Biochemist: The target is a UBP-type domain-containing protein from Actinomycetes: MEILPTGLPDTGPDEPVVTFAMLTCRACGEHGPWVRTDEHEDVHAWDVEHQAATGHSHFYLWTLGRNTARIFRV

The starting nanobody, numbered sequentially along its chain, is: QVQLVETGGGLVQPGGSLKLSCAASGSSLSWYDMGWYRQAPGKQRELVATMSFTGRTDSEDSVKGRFTISRDNAKNTVYLQMNSLKPEDTAVYYCNAEDVLNDGEEYWGQGTQVTVSS

The predicted pose of the binder on its target:
Amino acid sequence: MEILPTGLPDTGPDEPVVTFAMLTCRACGEHGPWVRTDEHEDVHAWDVEHQAATGHSHFYLWTLGRNTARIFRV
Amino acid sequence: QVQLVETGGGLVQPGGSLKLSCAASGSSLSWYDMGWYRQAPGKQRELVATMSFTGRTDSEDSVKGRFTISRDNAKNTVYLQMNSLKPEDTAVYYCNAEDVLNDGEEYWGQGTQVTVSS
């Protein structure tokens, strides 16, 4: 299991917090990858493919953000 | 922050068709729920059709089967295809974007007039 998403900015304390997002299918429980919400890349590749393959169209959105006061590593 | 511009409105006869466009700039629509609303003179603005950020669509009963919402991610644009138009569809049509990541922040276009008249 990946403890933290990769690609967190290694920037100064005034830089914006990066939010990561992941979708979980409400019908079957499968999930997509964690993606960065500040990227311009196609972040919907998994959910588009999942909807096409299964017909499932409802998801939970999970988000993860770094606490700007502290960063904890496990 | 996103800016929305609607185009495609106009005058059309009953039974005709129009396709509205909502071009977005400033941000990708990947994390926005999109909606089309309309407001006739002297009436409250009403929801017409929606598309979730994952592409799931819905429409109000009065337009179901006649109006279809769609999206072109490459053009950062949302559309409303309107078929079998009726005089009661006459209104200013507005595009709405709701940011699903930032406490539901909403953005609106300026509107485009649709008139259905013989």

Structural biologist: All the structures and outcomes we discuss are computed predictions, not experimental measurements.

Biochemist: In the first trial, is the binder's W31F variant predicted to bind more or less avidly than the starting design?

Structural biologist: Less avidly, so the start remains the running best. W31, in CDR1, rests against target A21, V35, T37 and V43, a largely nonpolar patch. Phenylalanine is smaller and may cover it less well in this design, but the variant has no reliable placement to show that.

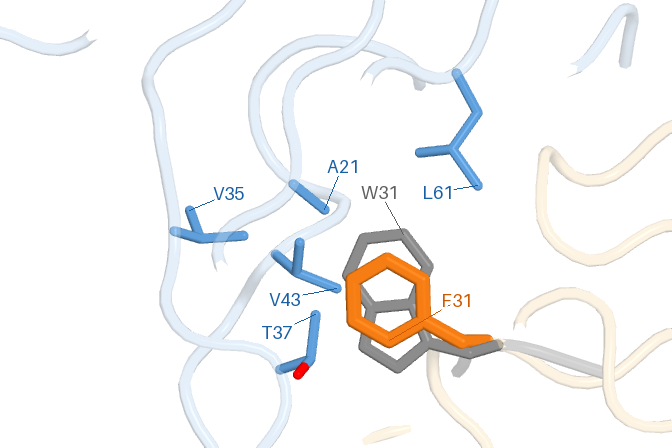
W31F beside target A21, V35, T37 and V43, with the old side chain gray, the new one orange and target residues blue. Here and below, any dashes link polar atoms that lie close in one sampled model; the text goes by what most predictions agree on, which may be fewer bonds.

Biochemist: Would you expect W31E to destabilise the complex?

Structural biologist: Yes, likely by a large margin. No dependable binding mode emerges. Glutamate would put a charge where the ring meets target alanine and valines, presumably losing both packing and hydration.

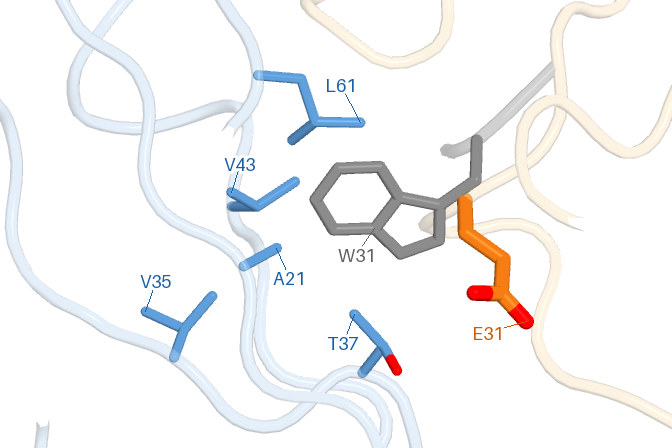
W31E with target A21, V35, T37 and V43.

Biochemist: Is T54I likely to strengthen binding?

Structural biologist: Yes, likely, and it becomes the running best. In CDR2, T54 lies against target F59 and hydrogen-bonds through its backbone to Q51 on a target helix. Isoleucine keeps both and also reaches target L23, so a larger nonpolar side chain seems to suit these strand residues. Elsewhere, binder D103 gains a salt bridge with target R70.

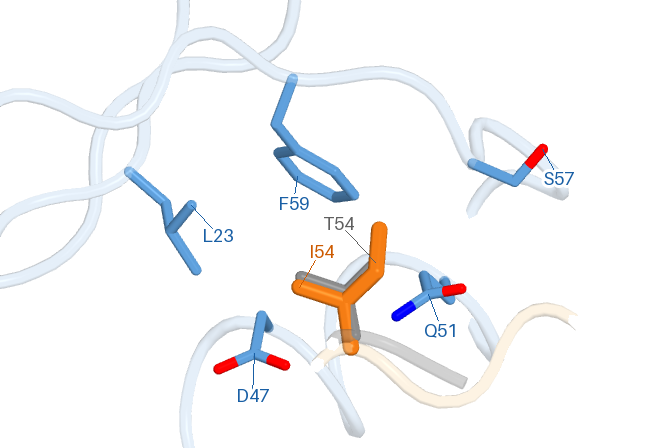
T54I with target L23, Q51 and F59.

Biochemist: What is your estimate for S28G+F53V+I54V: does it strengthen, weaken or preserve binding?

Structural biologist: It weakens it greatly, by this estimate, and leaves the placement uncertain. Binder S28 only grazes target H40, but F53 in CDR2 nestles against target L23, H44, L61 and V74, and I54 against L23 and F59. Shrinking both to valine may hollow out that cluster, though no change is isolated.

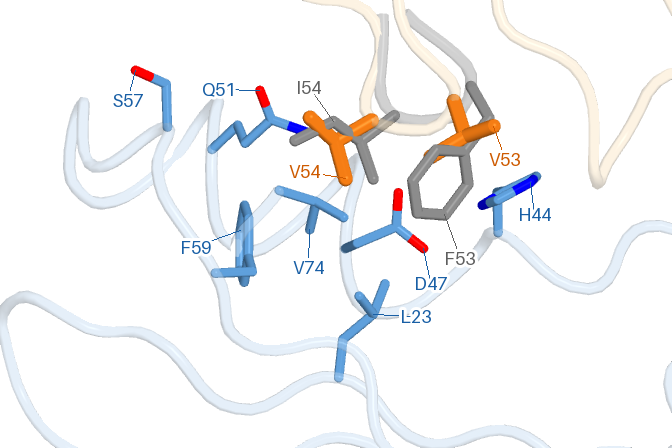
I54V and F53V, overlaid on the earlier pose, with target L23, H44, F59 and V74.

Biochemist: Is the S28H variant predicted to bind more or less avidly than the running best?

Structural biologist: About equally, so it is not carried forward. In CDR1, histidine turns serine's faint contact with target H40 into packing and a hydrogen bond. The contacts don't explain why that brings no gain.

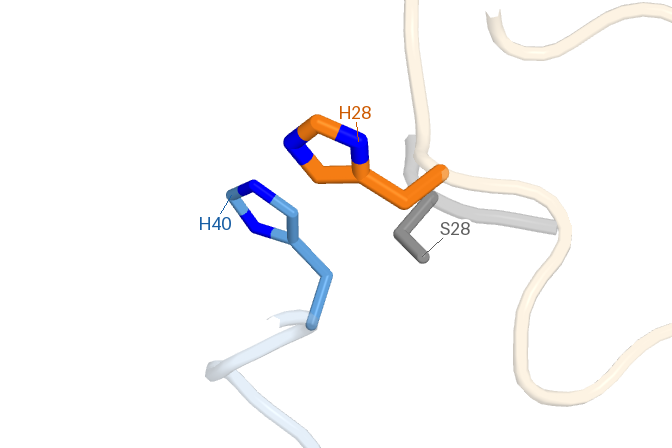
S28H with target H40.

Biochemist: Would you expect L101D to destabilise the complex?

Structural biologist: Yes, it is likely much less stable. L101, in CDR3, leans on target T37, and with aspartate the binder has no convincing position. I infer that a short, charged side chain cannot replace leucine's nonpolar surface.

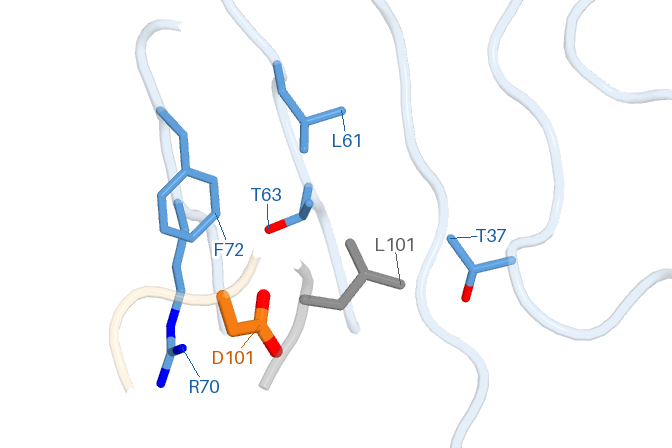
L101D, overlaid on the earlier pose, with target T37, L61 and F72.

Biochemist: Is S28N+S30T+D103S likely to strengthen binding?

Structural biologist: No, it probably weakens it. In CDR1, N28 settles against target H40, while T30 keeps serine's backbone bond to target H44 and adds a hydrogen bond to H40. In CDR3, S103 loses the salt bridge to target R70. That loss may outweigh the gains, but the changes cannot be separated.

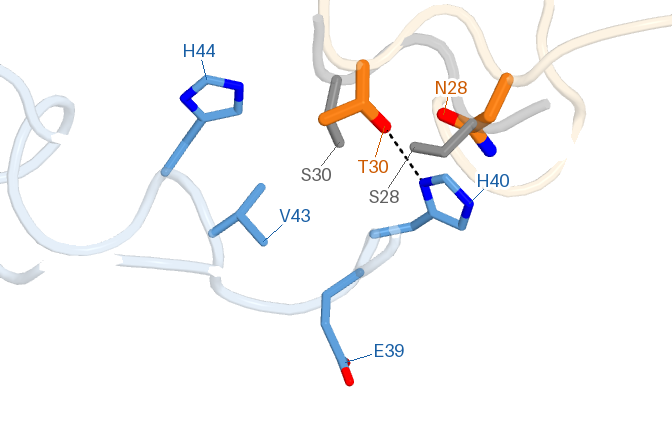
S30T and S28N with target H40 and H44.

Biochemist: By your estimate, does S30N strengthen, weaken or preserve binding?

Structural biologist: It is predicted to strengthen it, and joins T54I in the running best. S30 offers just its backbone bond to target H44. Asparagine retains that, lies against target V43 and hydrogen-bonds to the backbone of E39, E41 and V43. Its amide can both donate and accept hydrogen bonds, which seems well matched to this loop's main chain. Binder framework residue N73 also gains packing and a hydrogen bond with target D42.

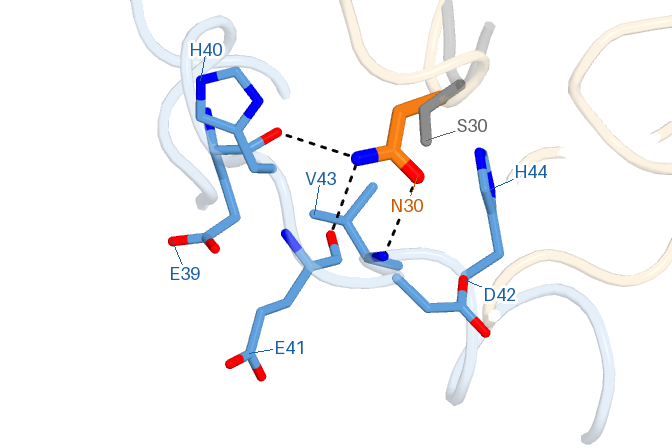
S30N with target E39, E41, D42, V43 and H44.

Biochemist: Should the N30R+F53R+R56S variant bind more or less avidly than the running best?

Structural biologist: Far less avidly, the prediction says, with no trustworthy arrangement. Arginine may be too long for N30's place in the target loop, and at 53 it brings charge to target L23 and V74. Serine is probably too short to replace binder R56, in CDR2, which hydrogen-bonds to the backbone of target S57 and V74. Any of these could be responsible.

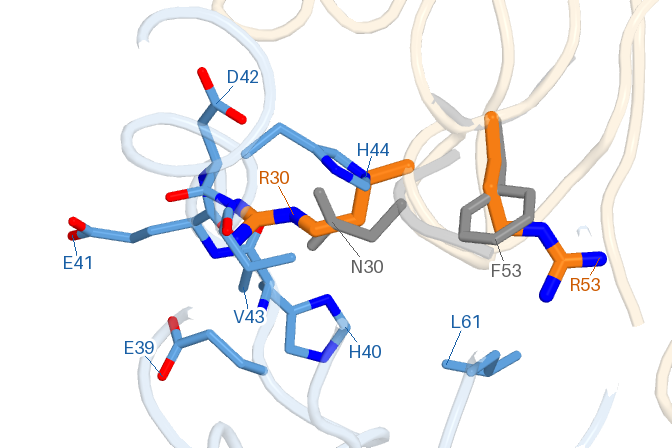
N30R and F53R, overlaid on the earlier pose, with target E39, E41, V43, H44 and L61.

Biochemist: Would you expect W31H to destabilise the complex?

Structural biologist: Yes, probably severely. In the running best, W31 covers its usual patch and also hydrogen-bonds to the backbone of target T37. Histidine gives no well-defined complex. It is aromatic but much more polar, which presumably suits target A21 and V43 poorly.

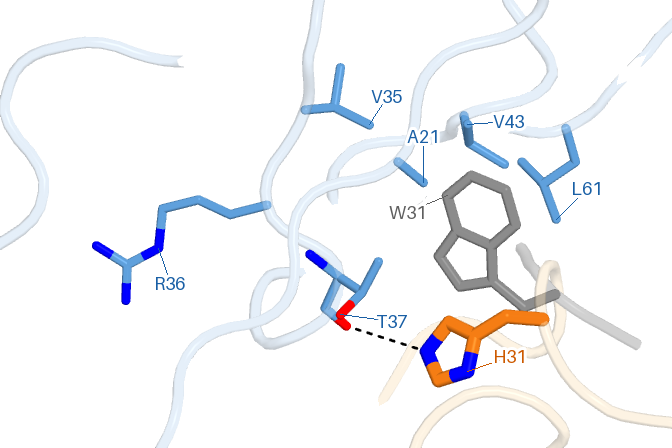
W31H with target A21, V35, T37 and V43.

Biochemist: Is F53R+R56M+L101A likely to strengthen binding?

Structural biologist: No, it probably weakens it greatly, and the binder's position is unresolved. Arginine again replaces the ring beside target L23, methionine lacks R56's hydrogen-bond donors, and alanine trims the leucine that meets target T37. Each is a plausible cost, but their shares are unknown.

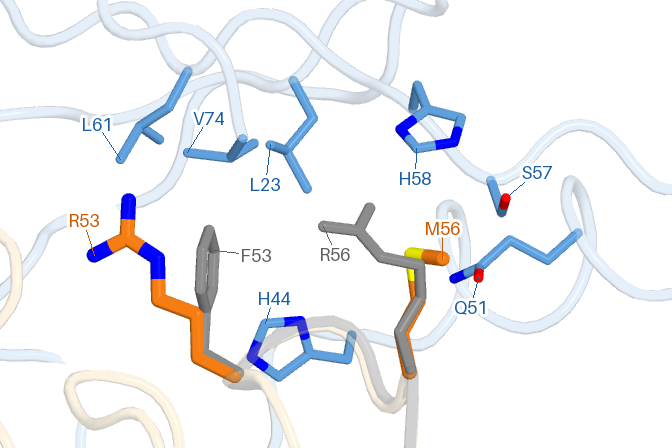
F53R and R56M, overlaid on the earlier pose, with target L23, H44, S57 and V74.

Biochemist: Does W31N+R56L+D103Q strengthen, weaken or preserve binding, in your estimate?

Structural biologist: It weakens it sharply, by this estimate, with no credible binding mode. Asparagine is small and polar for W31's patch, and leucine's side chain cannot bond to the target backbone as R56 does. Binder D103 by now only brushes target R70, so I suspect the other changes more, without proof.

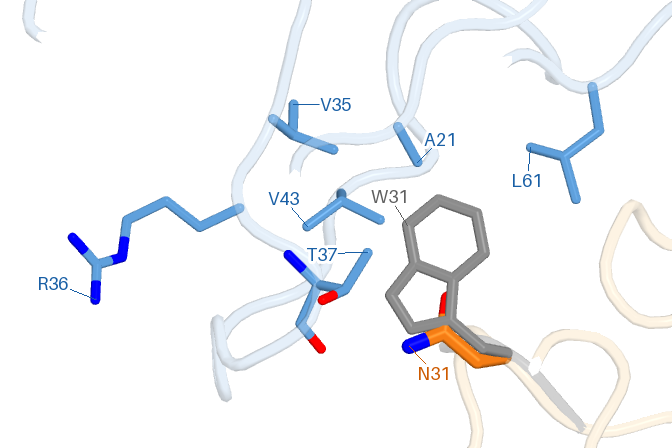
W31N, overlaid on the earlier pose, with target A21, V35, T37 and V43.

Biochemist: Is the S28I+N30D+V100I variant predicted to bind more or less avidly than the running best?

Structural biologist: Much less avidly. I28 extends serine's contact with target H40 to D38 and E39, while position 100 in CDR3 only skims target L61 with either residue. D30 bonds to target H40 and still holds H44, but loses the bonds to the backbone of E39, E41 and V43. Aspartate lacks the amide donor and adds negative charge to an acidic loop, which may contribute. Binder N73 also leaves target D42, and I54 loses its bond to target Q51.

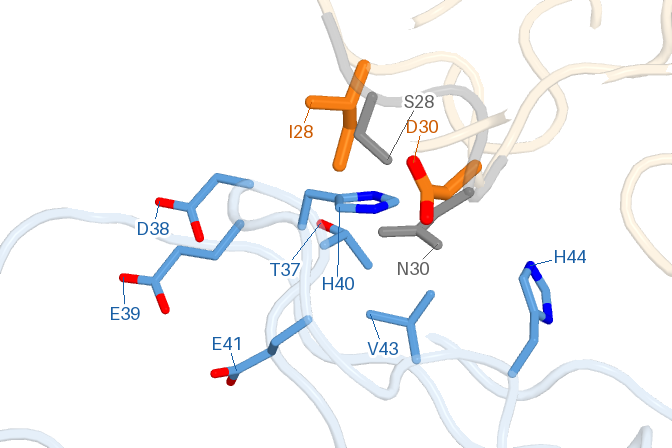
N30D and S28I with target D38, E39, H40, E41 and V43.

Biochemist: Would you expect N30S+F53Y+R56G to destabilise the complex?

Structural biologist: Yes, likely to a large degree. Tyrosine preserves much of F53's packing, meeting target L61 instead of V74. But S30 keeps only the backbone bond to target H44, and G56 makes no lasting contact. Binder W31 gains target H44, while S28 and N73 lose target H40 and D42. The lost hydrogen bonds seem the likelier cause, though tyrosine is not tested alone.

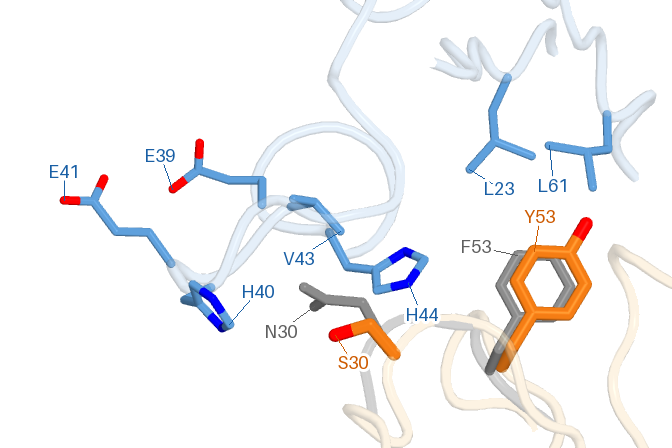
F53Y and N30S with target L23, E39, E41, V43, H44 and L61.

Biochemist: Is W31F+D58E+D99N likely to strengthen binding?

Structural biologist: Yes, likely, and all three enter the running best. F31 still sits against target A21, T37 and V43, but gives up V35 and the hydrogen bond to T37. Binder positions 58 in CDR2 and 99 in CDR3 have no persistent target contact before or after, so the contacts don't explain the gain. W31F alone is unfavorable in the starting design, which suggests that its effect depends on the rest of the binder, or that the accompanying changes compensate.

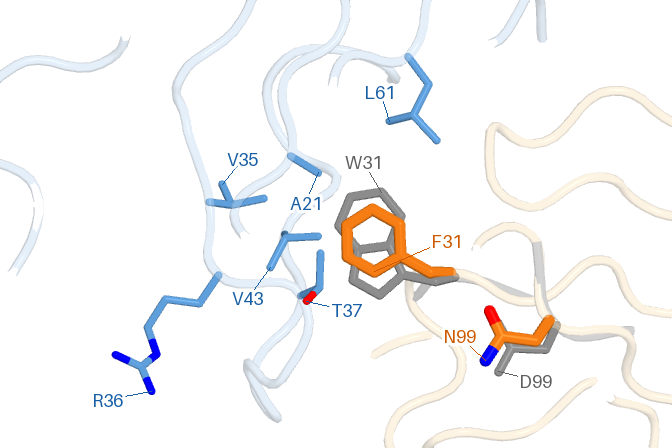
W31F and D99N, with target A21, V35, T37 and V43.

Biochemist: What is your estimate for N30S+I54T+R56M: stronger, weaker or preserved binding?

Structural biologist: Far weaker, by this estimate, with no secure placement. It reverses S30N and T54I, each favorable alone, presumably giving up the bonds to the target loop around E41 and the packing on L23. It also removes the arginine that bonds to the backbone of target S57 and V74.

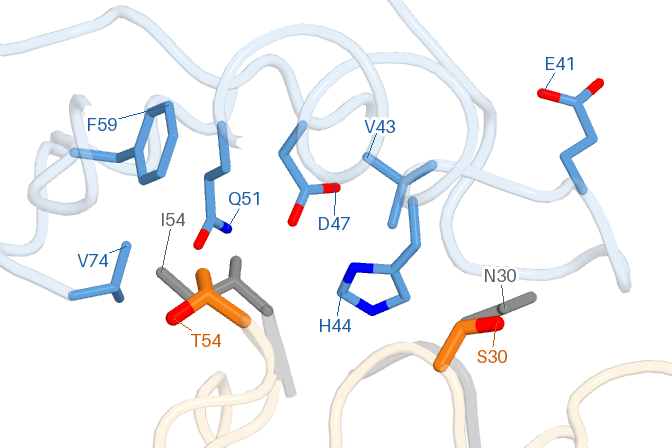
I54T and N30S, overlaid on the earlier pose, with target E41, V43, H44, Q51 and F59.

Biochemist: Which design comes out best overall?

Structural biologist: The one carrying S30N+W31F+T54I+D58E+D99N. It is predicted to bind far better than the start, with moderate confidence in its interface. Its sequence is: QVQLVETGGGLVQPGGSLKLSCAASGSSLNFYDMGWYRQAPGKQRELVATMSFIGRTESEDSVKGRFTISRDNAKNTVYLQMNSLKPEDTAVYYCNAENVLNDGEEYWGQGTQVTVSS

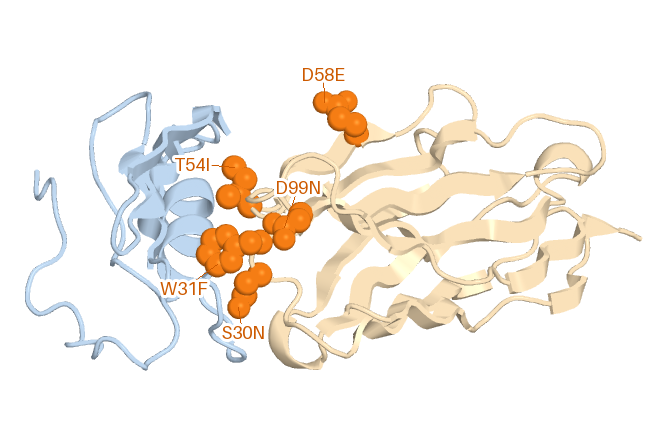
The final complex, with the target pale blue, the binder pale orange and side chains that differ from the start as orange spheres.

Biochemist: What does this target want from a binder?

Structural biologist: The predictions favor nonpolar packing bordered by hydrogen bonds to the target's backbone, mostly from CDR1 and CDR2. They favor asparagine at binder position 30 for the target loop from E39 to H44, with framework N73 meeting target D42. At 31 they favor tryptophan or, depending on context, phenylalanine against target A21, T37 and V43. Isoleucine suits 54, beside target L23 and F59, and leucine suits 101, beside target T37.

The best design also keeps F53 against target L23, H44, L61 and V74, and R56 bonding to the backbone of target S57 and V74. Every variant replacing either is predicted to be far worse, though always alongside other changes.

The predictions argue against polar or charged residues at 31 and aspartate at 101 and, less firmly, against charge at 30 or 53 and smaller side chains at 53, 54 or 56. Extra contact between binder position 28 and target H40 brings no predicted benefit on its own.